# Reading a nanobody interface on a Plesiomonas DUF7079 protein

The target is a DUF7079 domain-containing protein from Plesiomonas, or possibly one domain of it. The site combines a short strand near its N-terminus with a helical surface of hydrophobic, polar and basic side chains.

Target sequence: MPVEASIAQVQHLCEALSDIFVDNVVDYHAIAVQARAFPMGQVEQLFFEWVAPVCYANALAPVPSVWAGFEPQLLWQDICHYRQYVTGGSWLRRQRVALHVFFLRQRFAADWRELRGYLP

Starting nanobody: QVQLVESGGGLVQPGGSLRLSCAASGFTFSDYAMTWVRQAPGKGPEWIATIYTNGMKLYDDSTKGRFTISRDNAKNTLYLQMTSLKPEDTALYYCAKDLDVGEDLSNIPKDYRGPGTQVTVSS

Residues are numbered sequentially along each chain, not by an antibody scheme. The nanobody's CDR2 lies along the target strand, E4 to S6, while its CDR3 reaches helical target residues including W50, W76, R83 and Q84. All structures and outcomes here come from structure prediction, and no binding has been measured. Each mutant is built on and compared with the current lead, initially the starting nanobody.

## 1. V101→T

Binder V101, in CDR3, rests against target W50, W76 and C80. With threonine here, the mutant ranks lower and has no reliable bound pose. Threonine keeps valine's shape but trades a methyl for a hydroxyl, which probably suits this hydrophobic patch poorly.

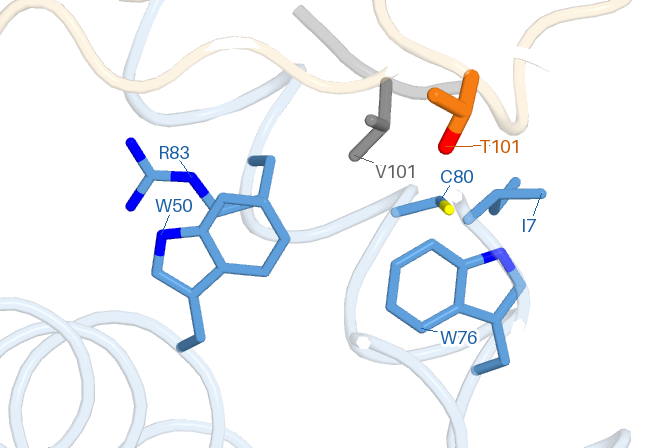
V101→T near target W50, W76 and C80, with the old side chain gray, the new one orange and target residues blue. Throughout, dashed lines are the polar contacts of just the one model drawn; the text follows the consensus of the predictions, so the two can differ.

## 2. M56→Y/L58→M

In CDR2, M56 touches target Q42, and L58 meets target S6, I7 and V10. The pair is predicted to destabilize the complex. The nanobody's placement becomes uncertain, and neither mutation can be blamed individually.

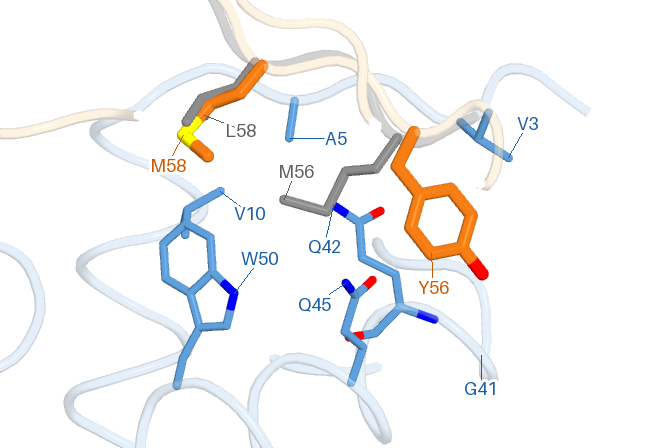
M56→Y/L58→M near target V10, Q42 and W50.

## 3. L58→F

An aromatic ring replaces the binder leucine that contacts target S6, I7 and V10. The modelled interaction gets much weaker. No dependable pose emerges, but a broad, rigid ring may not fit where leucine does.

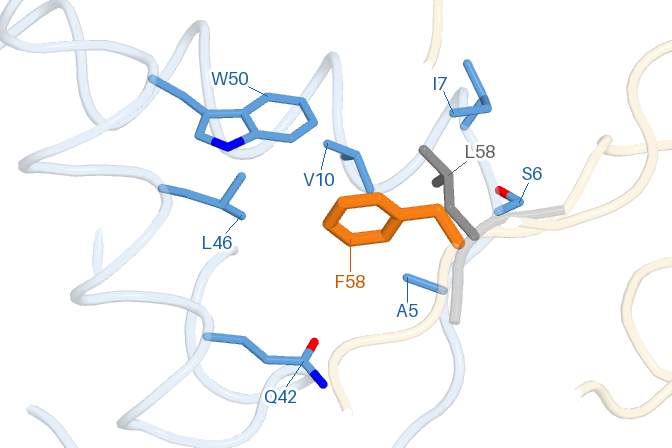
L58→F beside target S6, I7, V10 and W50.

## 4. L58→W/G102→M

Binder L58 sits against target S6, I7 and V10, while the backbone of binder G102 hydrogen-bonds to target Q84. This mutant ranks far worse, and its binding geometry is unresolved. Both mutations add considerable bulk, so crowding at either position is plausible.

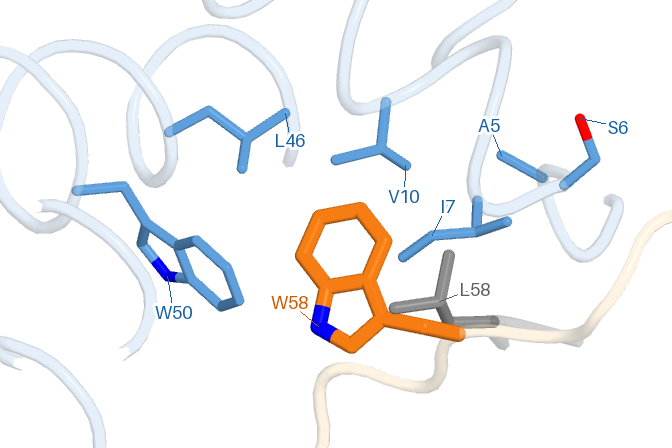
L58→W among target I7, V10, L46 and W50.

## 5. K57→T/V101→W

Binder K57 forms a salt bridge with target E4 and pairs its backbone with target A5; binder V101 contacts target W50, W76 and C80. Changing both is expected to reduce affinity. Without a trustworthy pose, the lost positive charge and the much larger residue at 101 both remain possible causes.

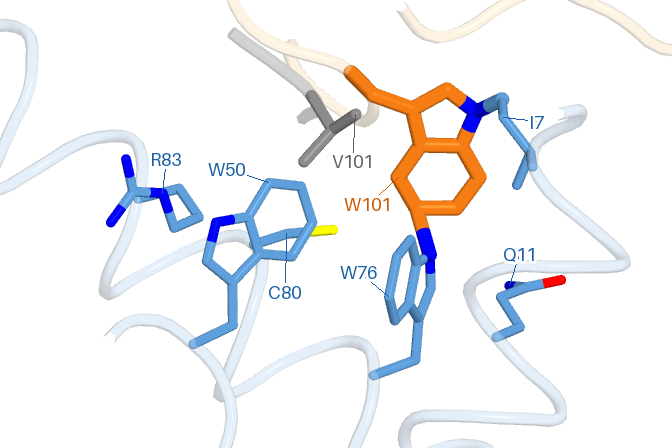
V101→W near target W50, W76 and C80.

## 6. D100→Y/G102→I

In CDR3, D100 makes a salt bridge to target R83, and the G102 backbone bonds to target Q84. The mutant ranks worse and cannot be placed with confidence. Removing the charge may hurt, as may putting a branched side chain where the loop had none.

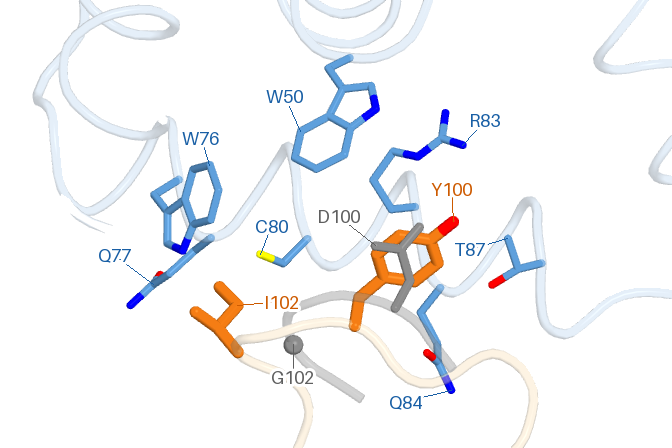
D100→Y/G102→I beside target C80, R83 and Q84.

## 7. V101→K/G102→K

Lysines replace binder V101, which touches target W50, W76 and C80, and binder G102, which bonds to target Q84. These mutations are predicted to destabilize the complex severely. No reliable pose results, though positive charges on a hydrophobic patch near target R83 are a likely liability.

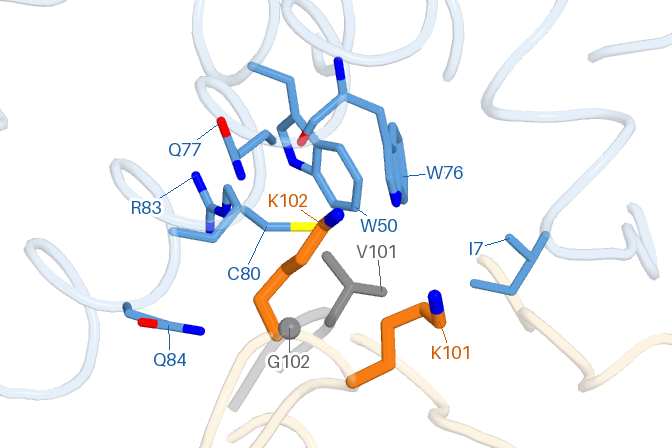
V101→K/G102→K laid onto the earlier design's pose, near target W50, W76, R83 and Q84.

## 8. L58→I

Binder L58, in contact with target S6, I7 and V10, becomes its isomer. The mutant ranks higher and becomes the current lead. I58 keeps target I7 and V10 and exchanges S6 for W50. Moving the branch point apparently fits this hydrophobic surface better, without the extra volume of phenylalanine or tryptophan.

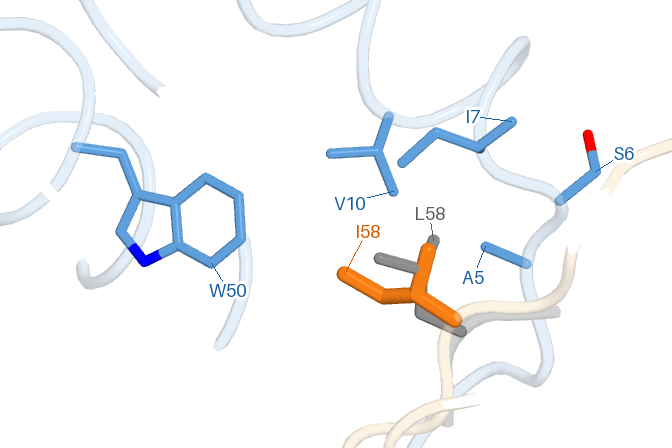
L58→I among target S6, I7, V10 and W50.

## 9. D100→F/E103→F

In the current lead, D100 touches target T87 and forms a salt bridge with R83; binder E103 lies against target Q84 and hydrogen-bonds to T87. With two phenylalanines, the modelled interaction gets weaker. F100 contacts target C80, R83 and Q84, and F103 keeps Q84, but this packing seemingly cannot repay the lost polar bonds.

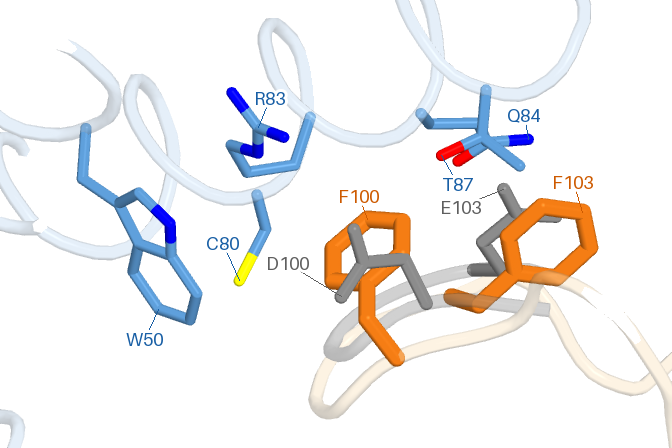
D100→F/E103→F near target C80, R83, Q84 and T87.

## 10. D100→R

This mutation reverses the charge of binder D100, which pairs with target R83 and touches T87. It is expected to reduce affinity sharply, and the pose becomes uncertain. Attraction to R83 probably turns into repulsion. The setbacks in mutants carrying tyrosine or phenylalanine here also fit a preference for an acid.

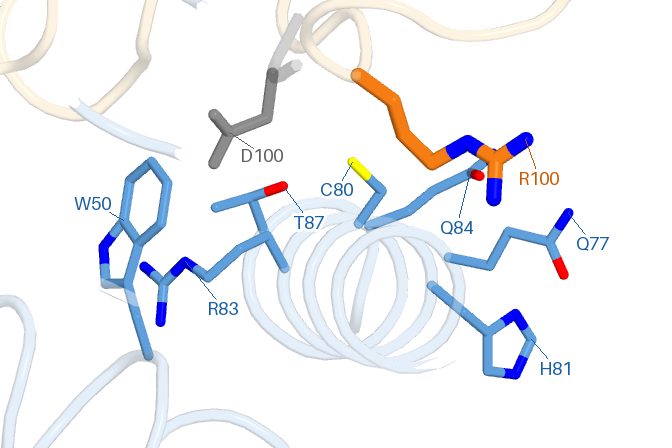
D100→R beside target R83, Q84 and T87.

## 11. N54→Y

Binder N54 hydrogen-bonds to target Q45. Tyrosine leaves the ranking essentially unchanged and is not carried forward. Y54 leans on Q45 instead, and binder M56 gains contact with target W50, so added packing may roughly offset the missing bond.

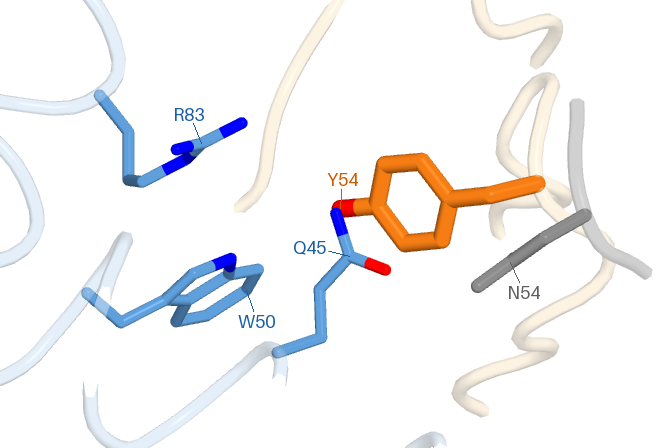
N54→Y near target Q45, W50 and R83.

## 12. E103→V

Binder E103 contacts target Q84 and hydrogen-bonds to T87. Valine is predicted to stabilize the complex, and it joins I58 in the current lead.

V103 retains the Q84 contact but gives up the bond. Target T87 now bonds to binder D100 and touches binder D98, while binder M56 reaches target W50. A compact, neutral residue may help its neighbors settle. Since E103 proves dispensable, mutant 9 probably suffers from losing D100 or from the bulk of F103.

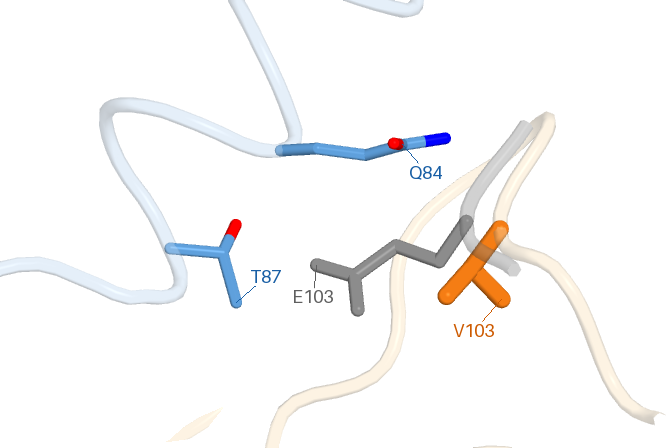
E103→V beside target Q84 and T87.

## 13. K57→W

In the current lead, K57 pairs its backbone with target A5. The tryptophan mutant ranks lower. W57 lies against target E4, but its bond to A5 is gone; binder M56 also loses target W50, and binder D100 loses its bond to target T87. The large ring may disturb strand pairing, a cost that extra packing by binder Y59 does not appear to cover.

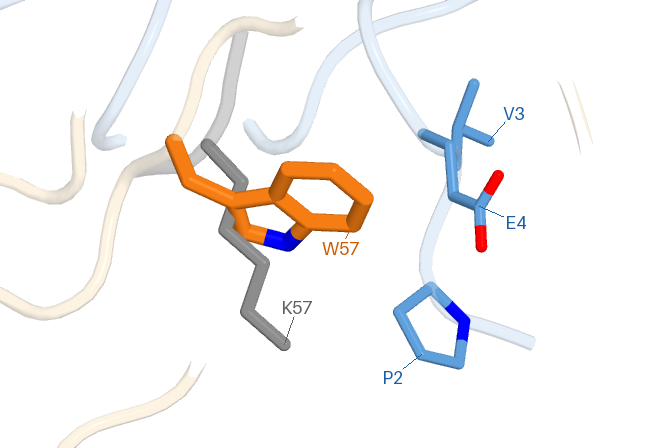
K57→W alongside target P2, V3 and E4.

## 14. M56→F/D98→G

Binder M56 contacts target Q42 and W50, while binder D98 touches target T87 and forms a salt bridge with R94. The modelled interaction gets much stronger, and both mutations enter the current lead.

F56 spans target V3, A5 and Q42, and neighboring K57 adds a backbone bond to target V3, extending the strand pairing. The G98 backbone bonds to target Q84, which binder G102 releases. Target R94 finds new partners in CDR1: the D31 backbone and Y32. The ring may secure the target's N-terminal segment while glycine lets the loops adjust, but their separate contributions are unknown.

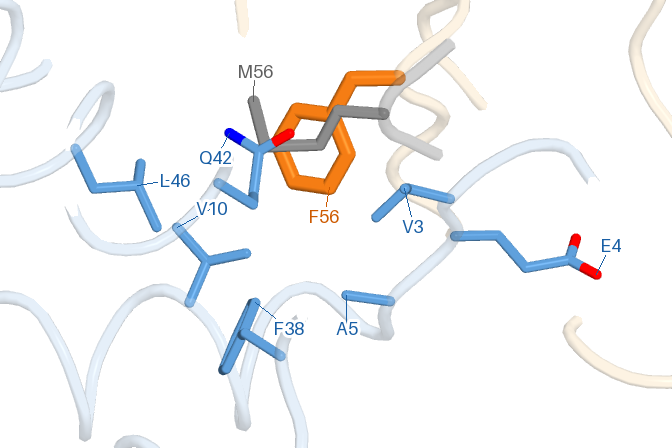
M56→F among target V3, A5, F38 and Q42.

## 15. Y52→L/G55→A

In CDR2, Y52 rests on target W50, and G55 only grazes target P2 and V3. The double mutant ranks worse. L52 still meets W50 and A55 contacts P2, but despite some gains elsewhere, binder I58 loses W50, and binder Y59 and D61 lose hydrogen bonds to target E4 and A8, respectively. Either mutation might shift how CDR2 sits.

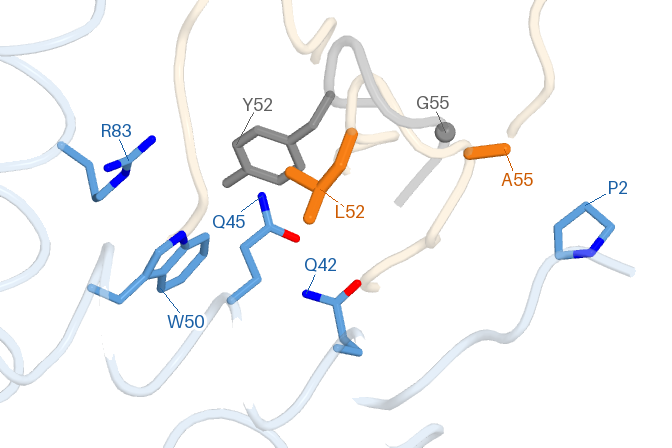
Y52→L/G55→A near target P2, Q42 and W50.

## 16. G102→V

Binder G102 now makes only glancing contact with target C80. Valine is expected to reduce affinity greatly. V102 merely brushes target Q84, so its own contacts explain little. Elsewhere, binder D31 and Y32 release target R94, and the G98 backbone switches from target Q84 to T87. Glycine probably permits a loop shape that branched valine resists, consistent with the lower ranks of the other mutants that replace it.

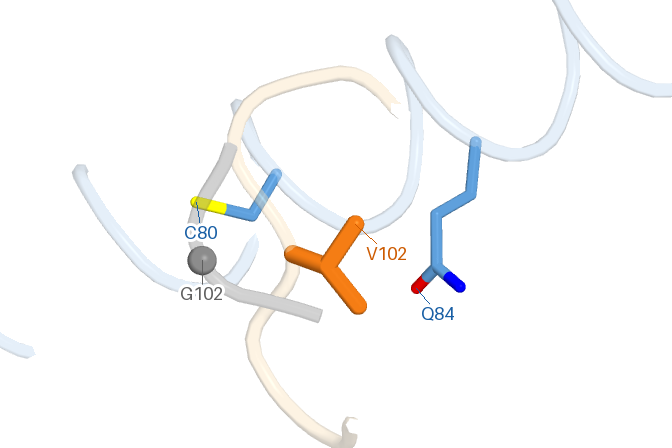
G102→V beside target C80 and Q84.

## 17. G55→Y/K57→F

Binder G55 skims target P2 and V3, while binder K57 touches target E4 and pairs its backbone with V3 and A5. This mutant ranks far lower. Y55 hardly reaches P2, and F57 covers P2, V3 and E4 but makes neither backbone bond. Binder D31 also loses its bond to target R94, and binder K64 its contact with target A5. Disrupted strand pairing is a likely cause, as with K57→W, though Y55 may contribute.

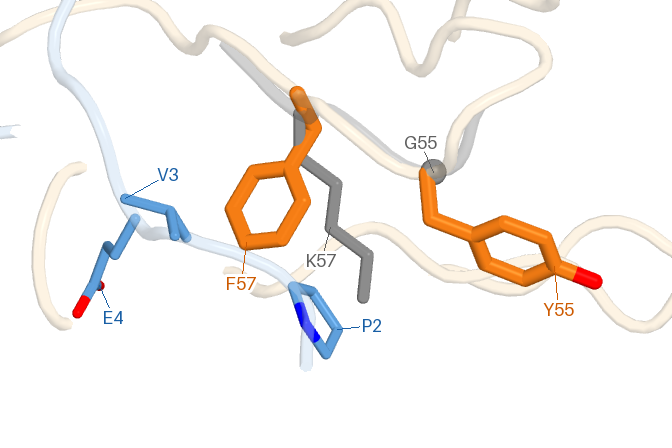
G55→Y/K57→F alongside target P2, V3 and E4.

## What this target wants from a binder

The best design is mutant 14, which carries M56→F/L58→I/D98→G/E103→V and ranks far better than the start, with a confidently predicted interface.

Final nanobody: QVQLVESGGGLVQPGGSLRLSCAASGFTFSDYAMTWVRQAPGKGPEWIATIYTNGFKIYDDSTKGRFTISRDNAKNTLYLQMTSLKPEDTALYYCAKGLDVGVDLSNIPKDYRGPGTQVTVSS

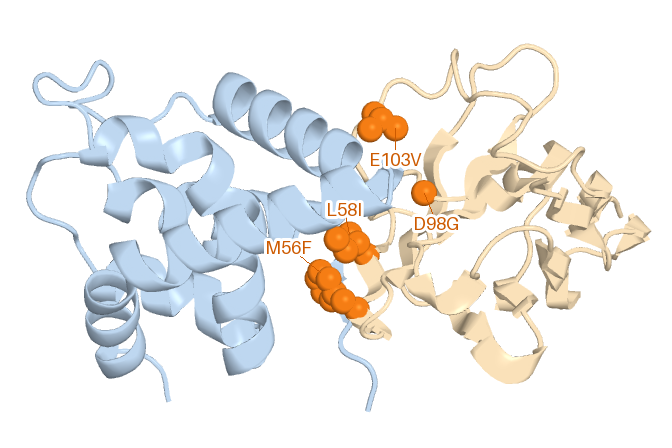
The final complex, with the target pale blue, the binder pale orange and side chains that differ from the start as orange spheres.

The predictions favor a CDR2 that pairs with the target's N-terminal backbone through binder K57 and Y59, supported by framework W47, D61 and K64. They also favor modest aliphatic side chains on the hydrophobic surface: binder I58 against target I7, V10 and W50, and binder V101 against target I7, W50 and W76. Binder Y52 adds packing on W50, while position 54 tolerates asparagine or tyrosine.

In CDR3, the preferred pattern is an acid at 100 facing target R83, glycine at 102 and a small hydrophobic residue at 103. Binder F56 and G98 are favored as a pair. The predictions argue against aromatics at binder positions 57 and 58, polarity at 101, positive charge at 100 and added bulk at 102.